Mutating a helical minibinder against a bacterial cytochrome c domain-containing protein

The starting design was an 84-residue, three-helix minibinder with no dependable predicted position on its target, a bacterial cytochrome c domain-containing protein. All structures were computed, and each mutation's effect was inferred from the predicted interface, not measured.

Target sequence: MRWLVVVWLMGWGLMQAQVAWADPQVPVMNPFSGDKRAIREGRSSYRNFCSNCHGGKADGRGERGQGANLRKFKKGFQKYVKIVKEGREVKGRIQNMPAWGKVLPEDEIFKIGAYLETLAKEGANWGEASRK

Starting binder: RRRFLRYFRRFRPVFRRAFAAMRAEAKNGENPEELFLRFQRFMRQLYRRFREEFGDDDDDDFYDDFRRFNRRMRRRFERFMRRW

Predicted structure:
């Protein structure tokens, strides 16, 4: 009878590590940060897809409208990725941040972020998100 | 500079069909943001194809040429949509 109890205790080890519950899929830090090739590729992608609204200098002075000033972005890398993937409504304007996750693969979004990080002004934050 | 325009001229009917399809979807209630994203998806697929056929890994001229081409194609798409 006591060996059946031991078998029962071994059954508790079948709980799977549920990665979807434990960790976000987006790294806390940009894996391409400081990577010169990735930054060059990110610059090209930024110029093709983002500069119309955010400007050639990423300062929010785009030709088609005003996007946010990304040189002062301070919400951290994970928030950057979420905003780019999911889009964002802009109050009082028809110009929304589109859900670029429908167009750009994740690695391209990361490379754009690596480029934007090189343009950061004092007070920007491309690392871990600040506490709420 | 001229490599993407030669490609466009050769495949002009394909580009016109793609623009017409995107316009027809707008008539079916697709919002302007979705149309913009469809256009950008098309241009990104074209970018990858051009990179495979014409590009070099570190060719800054390739990137600048495609950026100018993308801007030109975006103006054509916007003009095409305004004829509604």
């Amino acid at each position: 009878m006591r060996w059946l109890v031991v078998v029962w205790l071994m059954g508790w080890g079948l709980m799977q590590a549920q990665v979807a519950w434990a960790d976000p899929q987006v790294p806390v830090m940009n894996p391409f940060s400081g990577d010169k090739r990735a930054i060059r590729e990110g610059r090209s992608s930024y110029r093709n897809f983002c500069s119309n609204c955010h400007g050639g200098k990423a300062d929010g002075r785009g030709e088609r409208g005003q996007g946010a000033n990304l040189r002062k972005f301070k919400k951290g890398f994970q928030k950057y990725v979420k905003i780019v993937k999911e889009g964002r409504e802009v109050k009082g304007r028809i110009q929304n941040m589109p859900a670029w996750g429908k167009v750009l693969p994740e690695d391209e979004i990361f490379k754009i972020g690596a480029y934007l990080e090189t343009l950061a002004k004092e007070g920007a934050n491309w690392g871990e998100a600040s506490r709420k | 500079r001229r490599r993407f325009l030669r490609y466009f001229r050769r495949f002009r009917p394909v580009f016109r069909r793609a623009f017409a399809a995107m316009r027809a979807e707008a008539k079916n209630g697709e919002n302007p943001e979705e149309l913009f994203l469809r256009f950008q998806r098309f241009m990104r697929q074209l970018y990858r194809r051009f990179r495979e056929e014409f590009g070099d890994d570190d060719d800054d001229d390739f990137y600048d040429d495609f950026r100018r081409f993308n801007r030109r194609m975006r103006r054509r798409f916007e003009r095409f949509m305004r004829r509604w």

Each step mutated the parent sequence, meaning the best design up to that point. Residues belong to the binder unless marked as the target's.

R51->K/N70->M was disfavored by the calculation. It kept a positive charge in helix 2 and made a helix 3 site hydrophobic, but neither design docked reliably, so contacts cannot explain the result.

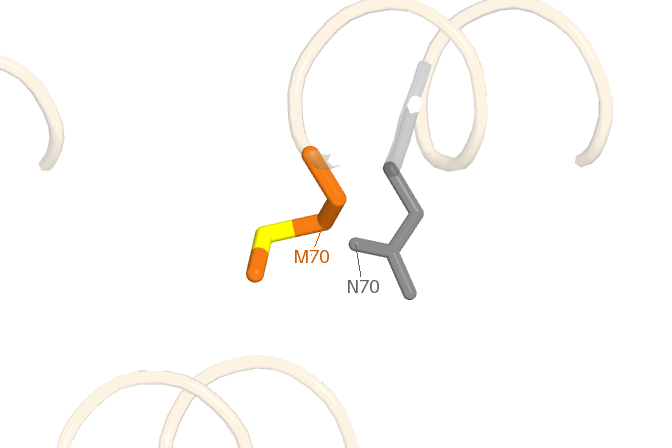
N70->M, with the old binder laid onto the new pose and no target residue near enough to draw; close-ups show old side chains gray, new ones orange and target residues blue. These views use one predicted model apiece and draw its polar contacts as dashes; some don't hold up in repeat predictions, and the text doesn't count them.

R67->Y/N70->M was predicted to bind more weakly than the start. With an aromatic ring and a methionine added to helix 3, the binder still had no settled position.

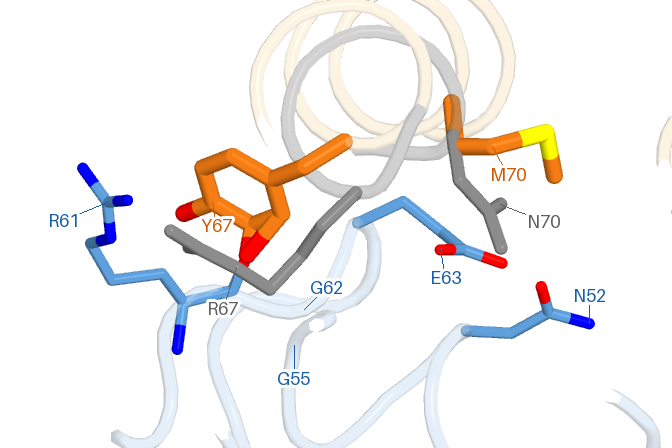
R67->Y/N70->M near target N52, R61 and E63, with the old binder laid onto the new pose.

With R67->Y/R74->Q, the modelled interface improved greatly. The binder now docked, with Y67 against target R47 and Q74 grazing target N48 and N52. Removing two positive charges from helix 3 may have eased repulsion from the target's arginines, though neither mutation was tested alone. This became the parent sequence.

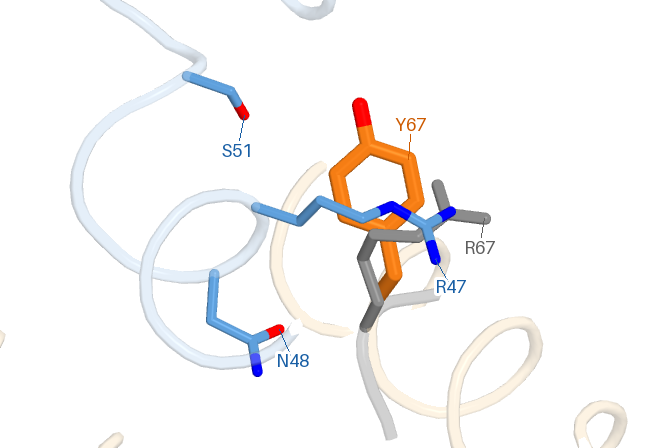
R67->Y beside target R47, N48 and S51.

E33->Q/Y67->F left predicted affinity essentially unchanged and was not kept. Position 33 in helix 2 lost its faint contact with target P98 and A99, while F67 lay against target R47 as tyrosine had. The hydroxyl therefore seemed dispensable.

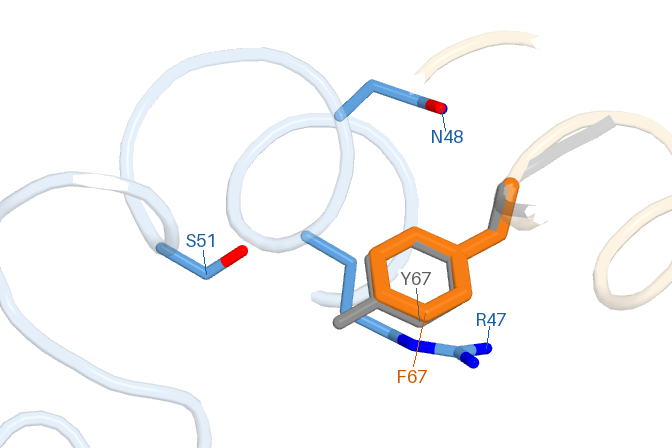
Y67->F beside target R47, N48 and S51.

Predicted affinity decreased sharply with Q40->V/E78->A. In helix 2, Q40 had rested against target W100 and V103; in helix 3, E78 had hydrogen-bonded to target N52 and contacted target R64. The variant could not be placed reliably, perhaps because the shorter, nonpolar side chains weakened both helices' hold at once.

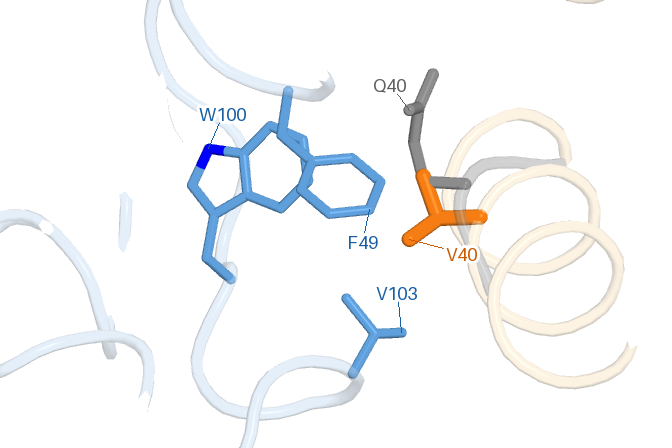
Q40->V near target F49, W100 and V103.

D64->Q/Y67->K was expected to be a much weaker binder, and its placement became uncertain. Both original residues had engaged target R47, D64 through a salt bridge and Y67 through packing. Removing the acid and adding a positive charge probably made this patch repel the arginine.

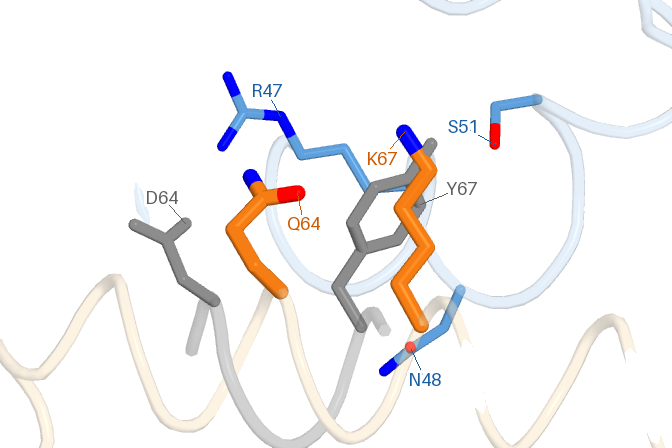
D64->Q/Y67->K beside target R47, N48 and S51.

The modelled interface deteriorated with F36->N/Y67->E. In helix 2, F36 had covered target P98 and W100, whereas N36 only brushed the proline. E67 gained a salt bridge to target R47 and a hydrogen bond to target S51, but packing was lost between L37 and target V103, and between N70 and target N48. The new polar bonds apparently could not repay the lost packing.

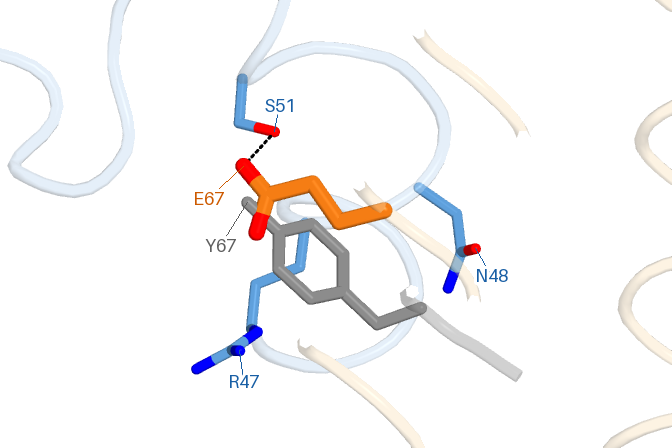
Y67->E beside target R47, N48 and S51.

The calculation strongly disfavored N70->R/R75->G. N70 had hydrogen-bonded to the backbone of target N48, and R75 had formed a salt bridge with target E63; afterwards no clear binding mode remained. Arginine may have crowded the site, while glycine removed a charge partner and tends to destabilize helices.

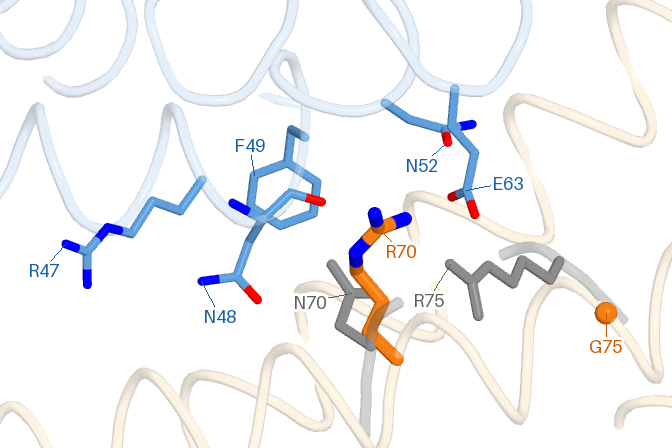
N70->R/R75->G near target N48, F49, N52 and E63.

E34->P/F66->D was predicted to bind far more weakly. It removed the acid paired with target K102 and the ring lying against target N48, and reliable docking was lost. Proline could have distorted helix 2, and aspartate is a poor substitute for a broad nonpolar surface.

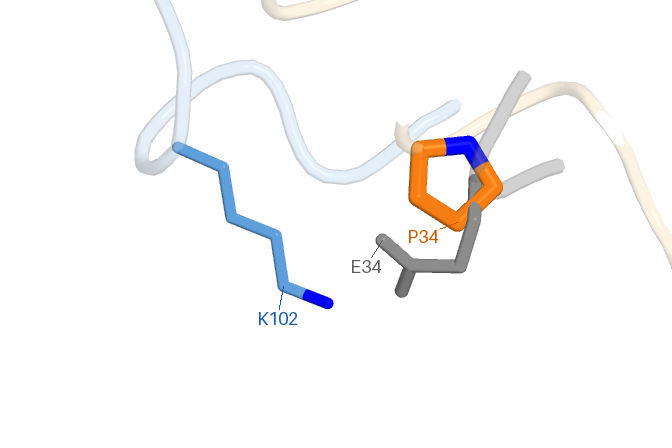
E34->P near target K102, with the variant laid onto the parent's pose.

F36->E/N70->E made the modelled interface deteriorate severely, leaving the binder's position unresolved. Acids replaced the ring against target P98 and W100 and the amide bonded to the backbone of target N48. The cost of burying charge at these neutral contacts is a plausible cause.

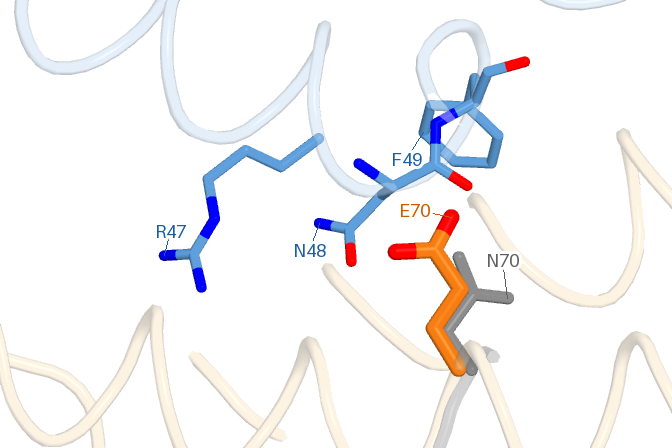
N70->E near target R47, N48 and F49, with the variant laid onto the parent's pose.

For F36->V/E78->N, predicted affinity decreased. V36 reached target P98 but no longer target W100, and N78 stayed against target R64 without the hydrogen bond to target N52. The salt bridge from E34 to target K102 also disappeared. Position 36 may need size as well as hydrophobicity.

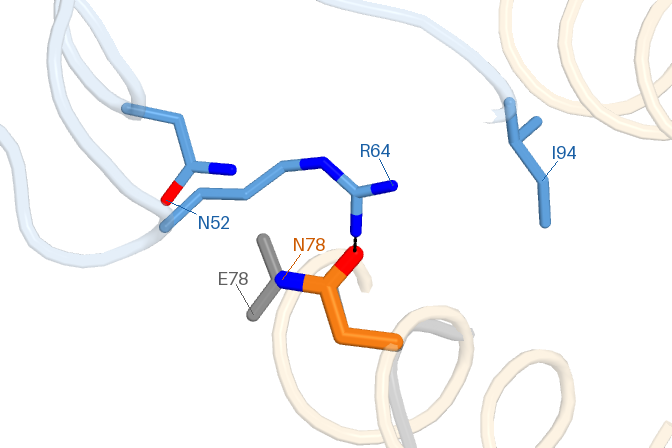
E78->N near target N52, R64 and I94.

Q40->Y/N70->L was expected to be a weaker binder. Y40 kept contact with target W100 but traded target V103 for target F49. L70 still leaned on target N48, but its side chain could not hydrogen-bond. Elsewhere, E33 bonded to the backbone of target A99 and D57 paired with target R37, while R75 lost target E63. These mixed changes point to no single cause.

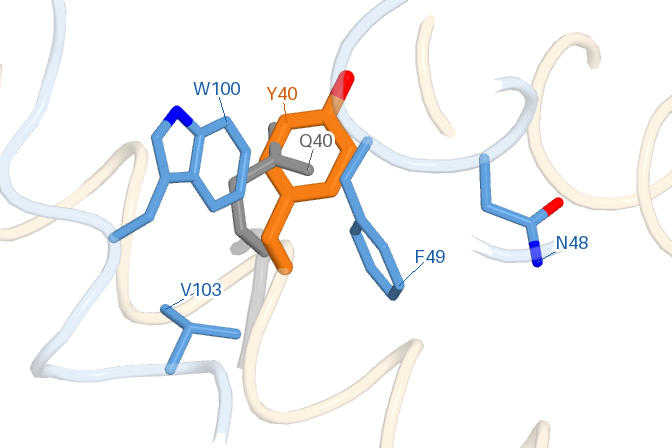
Q40->Y among target N48, F49, W100 and V103.

R41->Y/D64->E/Y67->F/E78->N made little difference to the calculation and was not carried forward. Position 41 exchanged a hydrogen bond to the backbone of target K102 for packing against target V103. E64 and F67 preserved the salt bridge and packing at target R47, N78 hydrogen-bonded to target R64, and Y47 met target F49. Conserved chemistry and replacement contacts seem to have offset the losses.

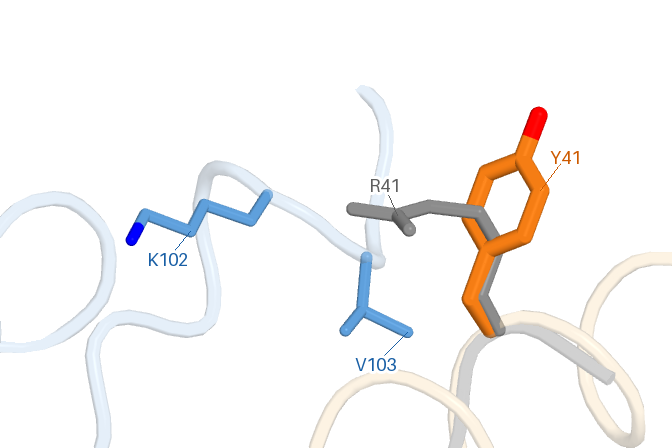
R41->Y beside target K102 and V103.

F36->N/Y63->R/F66->M/R82->Q was disfavored. Y63 had sat against target S44, whereas R63 brought a positive charge close to target R40 and R43. N36 and M66 kept only marginal contact with target P98 and N48, respectively, Q82 just reached target I94, and E34 lost its salt bridge. Repulsion and thinner packing could both have contributed.

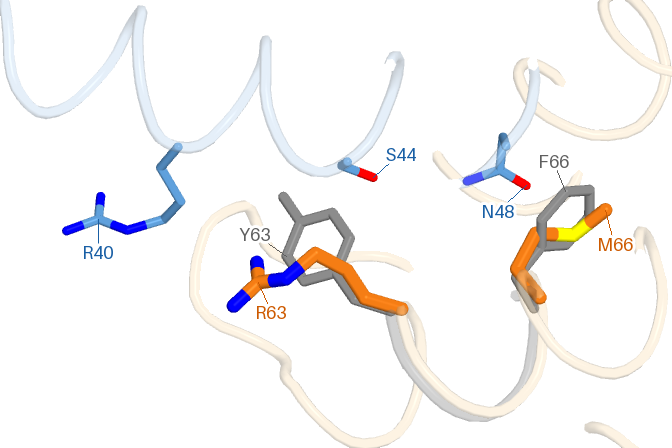
Y63->R/F66->M near target R40, S44 and N48.

Predicted affinity held about level with R44->H/N70->S, so the parent sequence stayed. In helix 2, R44 had lain across target F49, V103 and P105 and formed a salt bridge with target E108. H44 kept that packing, added target L104 and hydrogen-bonded to the glutamate, while Y47 gained target F49. Perhaps balancing these gains, S70 lost the backbone bond to target N48, and L37 left target V103.

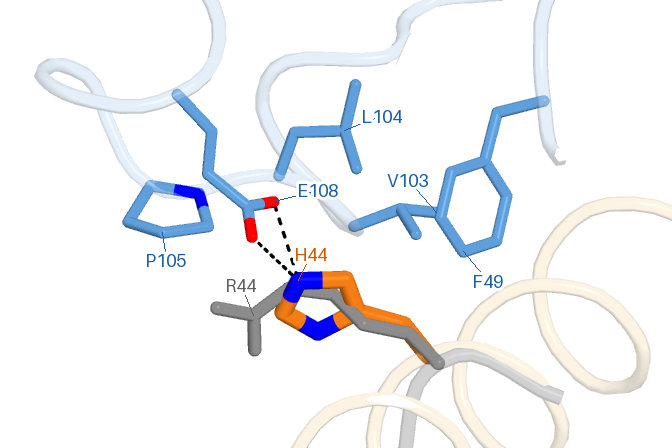
R44->H among target F49, V103, L104, P105 and E108.

D58->N/N70->Q was predicted to bind more weakly. In the loop before helix 3, the salt bridge from D58 to target R40 gave way to a hydrogen bond and packing. Q70 retained the contacts of N70 with target N48, making the lost charge pair the more visible explanation, although the longer amide may also have mattered.

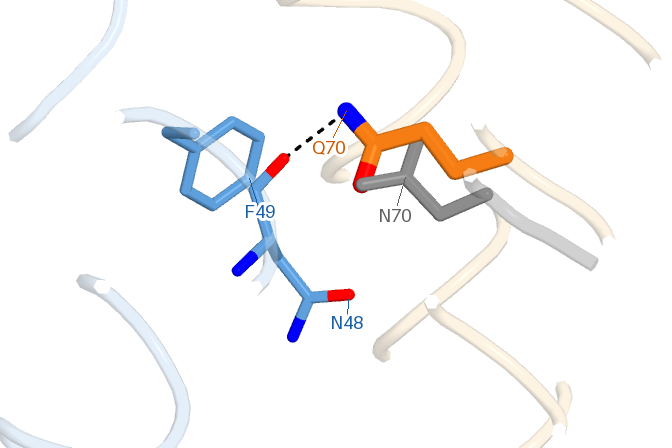
N70->Q beside target N48 and F49.

Predicted affinity increased with N31->P/R44->H/R48->Q/N70->M, which became the parent sequence. H44 again added target L104 and hydrogen-bonded to target E108. Q48 also bonded to that glutamate, whereas R48 had made no lasting contact. M70 gave up the backbone bond but spanned target N48 and F49, and loop position 31 remained off the interface. Since H44 had appeared in a neutral variant, and M70 in disfavored ones that never docked reliably, any benefit from them probably depended on the surrounding sequence.

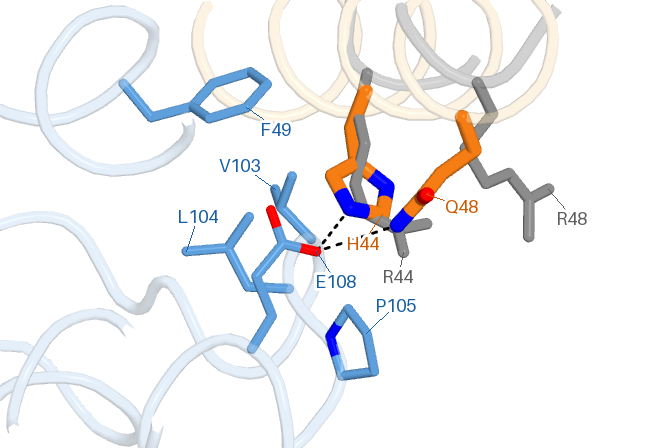
R44->H/R48->Q near target F49, V103, L104, P105 and E108.

F4->Y/R51->K was favored over that new parent and was kept. Position 4 in helix 1 made no persistent target contact before or after, and K51 lost the glancing contact of R51 with target E41. The contacts do not explain this gain.

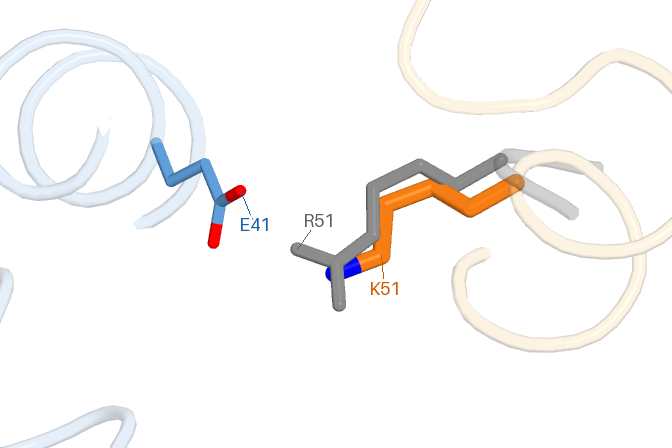
R51->K near target E41.

The best design thus carried F4->Y/N31->P/R44->H/R48->Q/R51->K/R67->Y/N70->M/R74->Q. Its interface was confidently modelled, and it was predicted to bind far more tightly than the start.

Final binder: RRRYLRYFRRFRPVFRRAFAAMRAEAKNGEPPEELFLRFQRFMHQLYQRFKEEFGDDDDDDFYDDFYRFMRRMQRRFERFMRRW

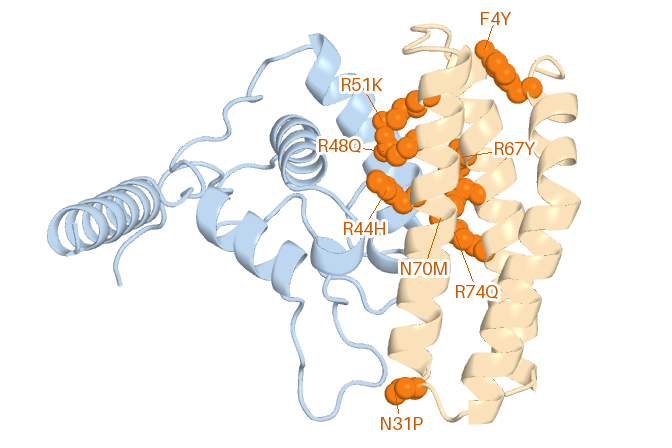
The final complex, with the target pale blue, the binder pale orange and side chains that differ from the start as orange spheres.

Against this target, the predictions favor an interface carried by helices 2 and 3. Helix 2 covers the hydrophobic patch of target F49, P98, W100 and V103 to P105, using a large nonpolar ring at 36 together with L37, Q40, H44 and Y47. Polar partners secure its rim: E34 for target K102, and H44 and Q48 for target E108.

In the loop and helix 3, they favor acids at 58 and 64 facing target R40 and R47, and aromatic rings at 63, 66 and 67, with tyrosine or phenylalanine serving at 67. Neutral M70 and Q74 sit by target N48, while R71 and E78 pair with target E63 and R64. Because mutations always came in groups, these preferences are inferences, but the predictions argue against shrinking F36, placing positive charge at 63 or 67, putting either charge at 70, or swapping a salt-bridging helix residue for proline or glycine.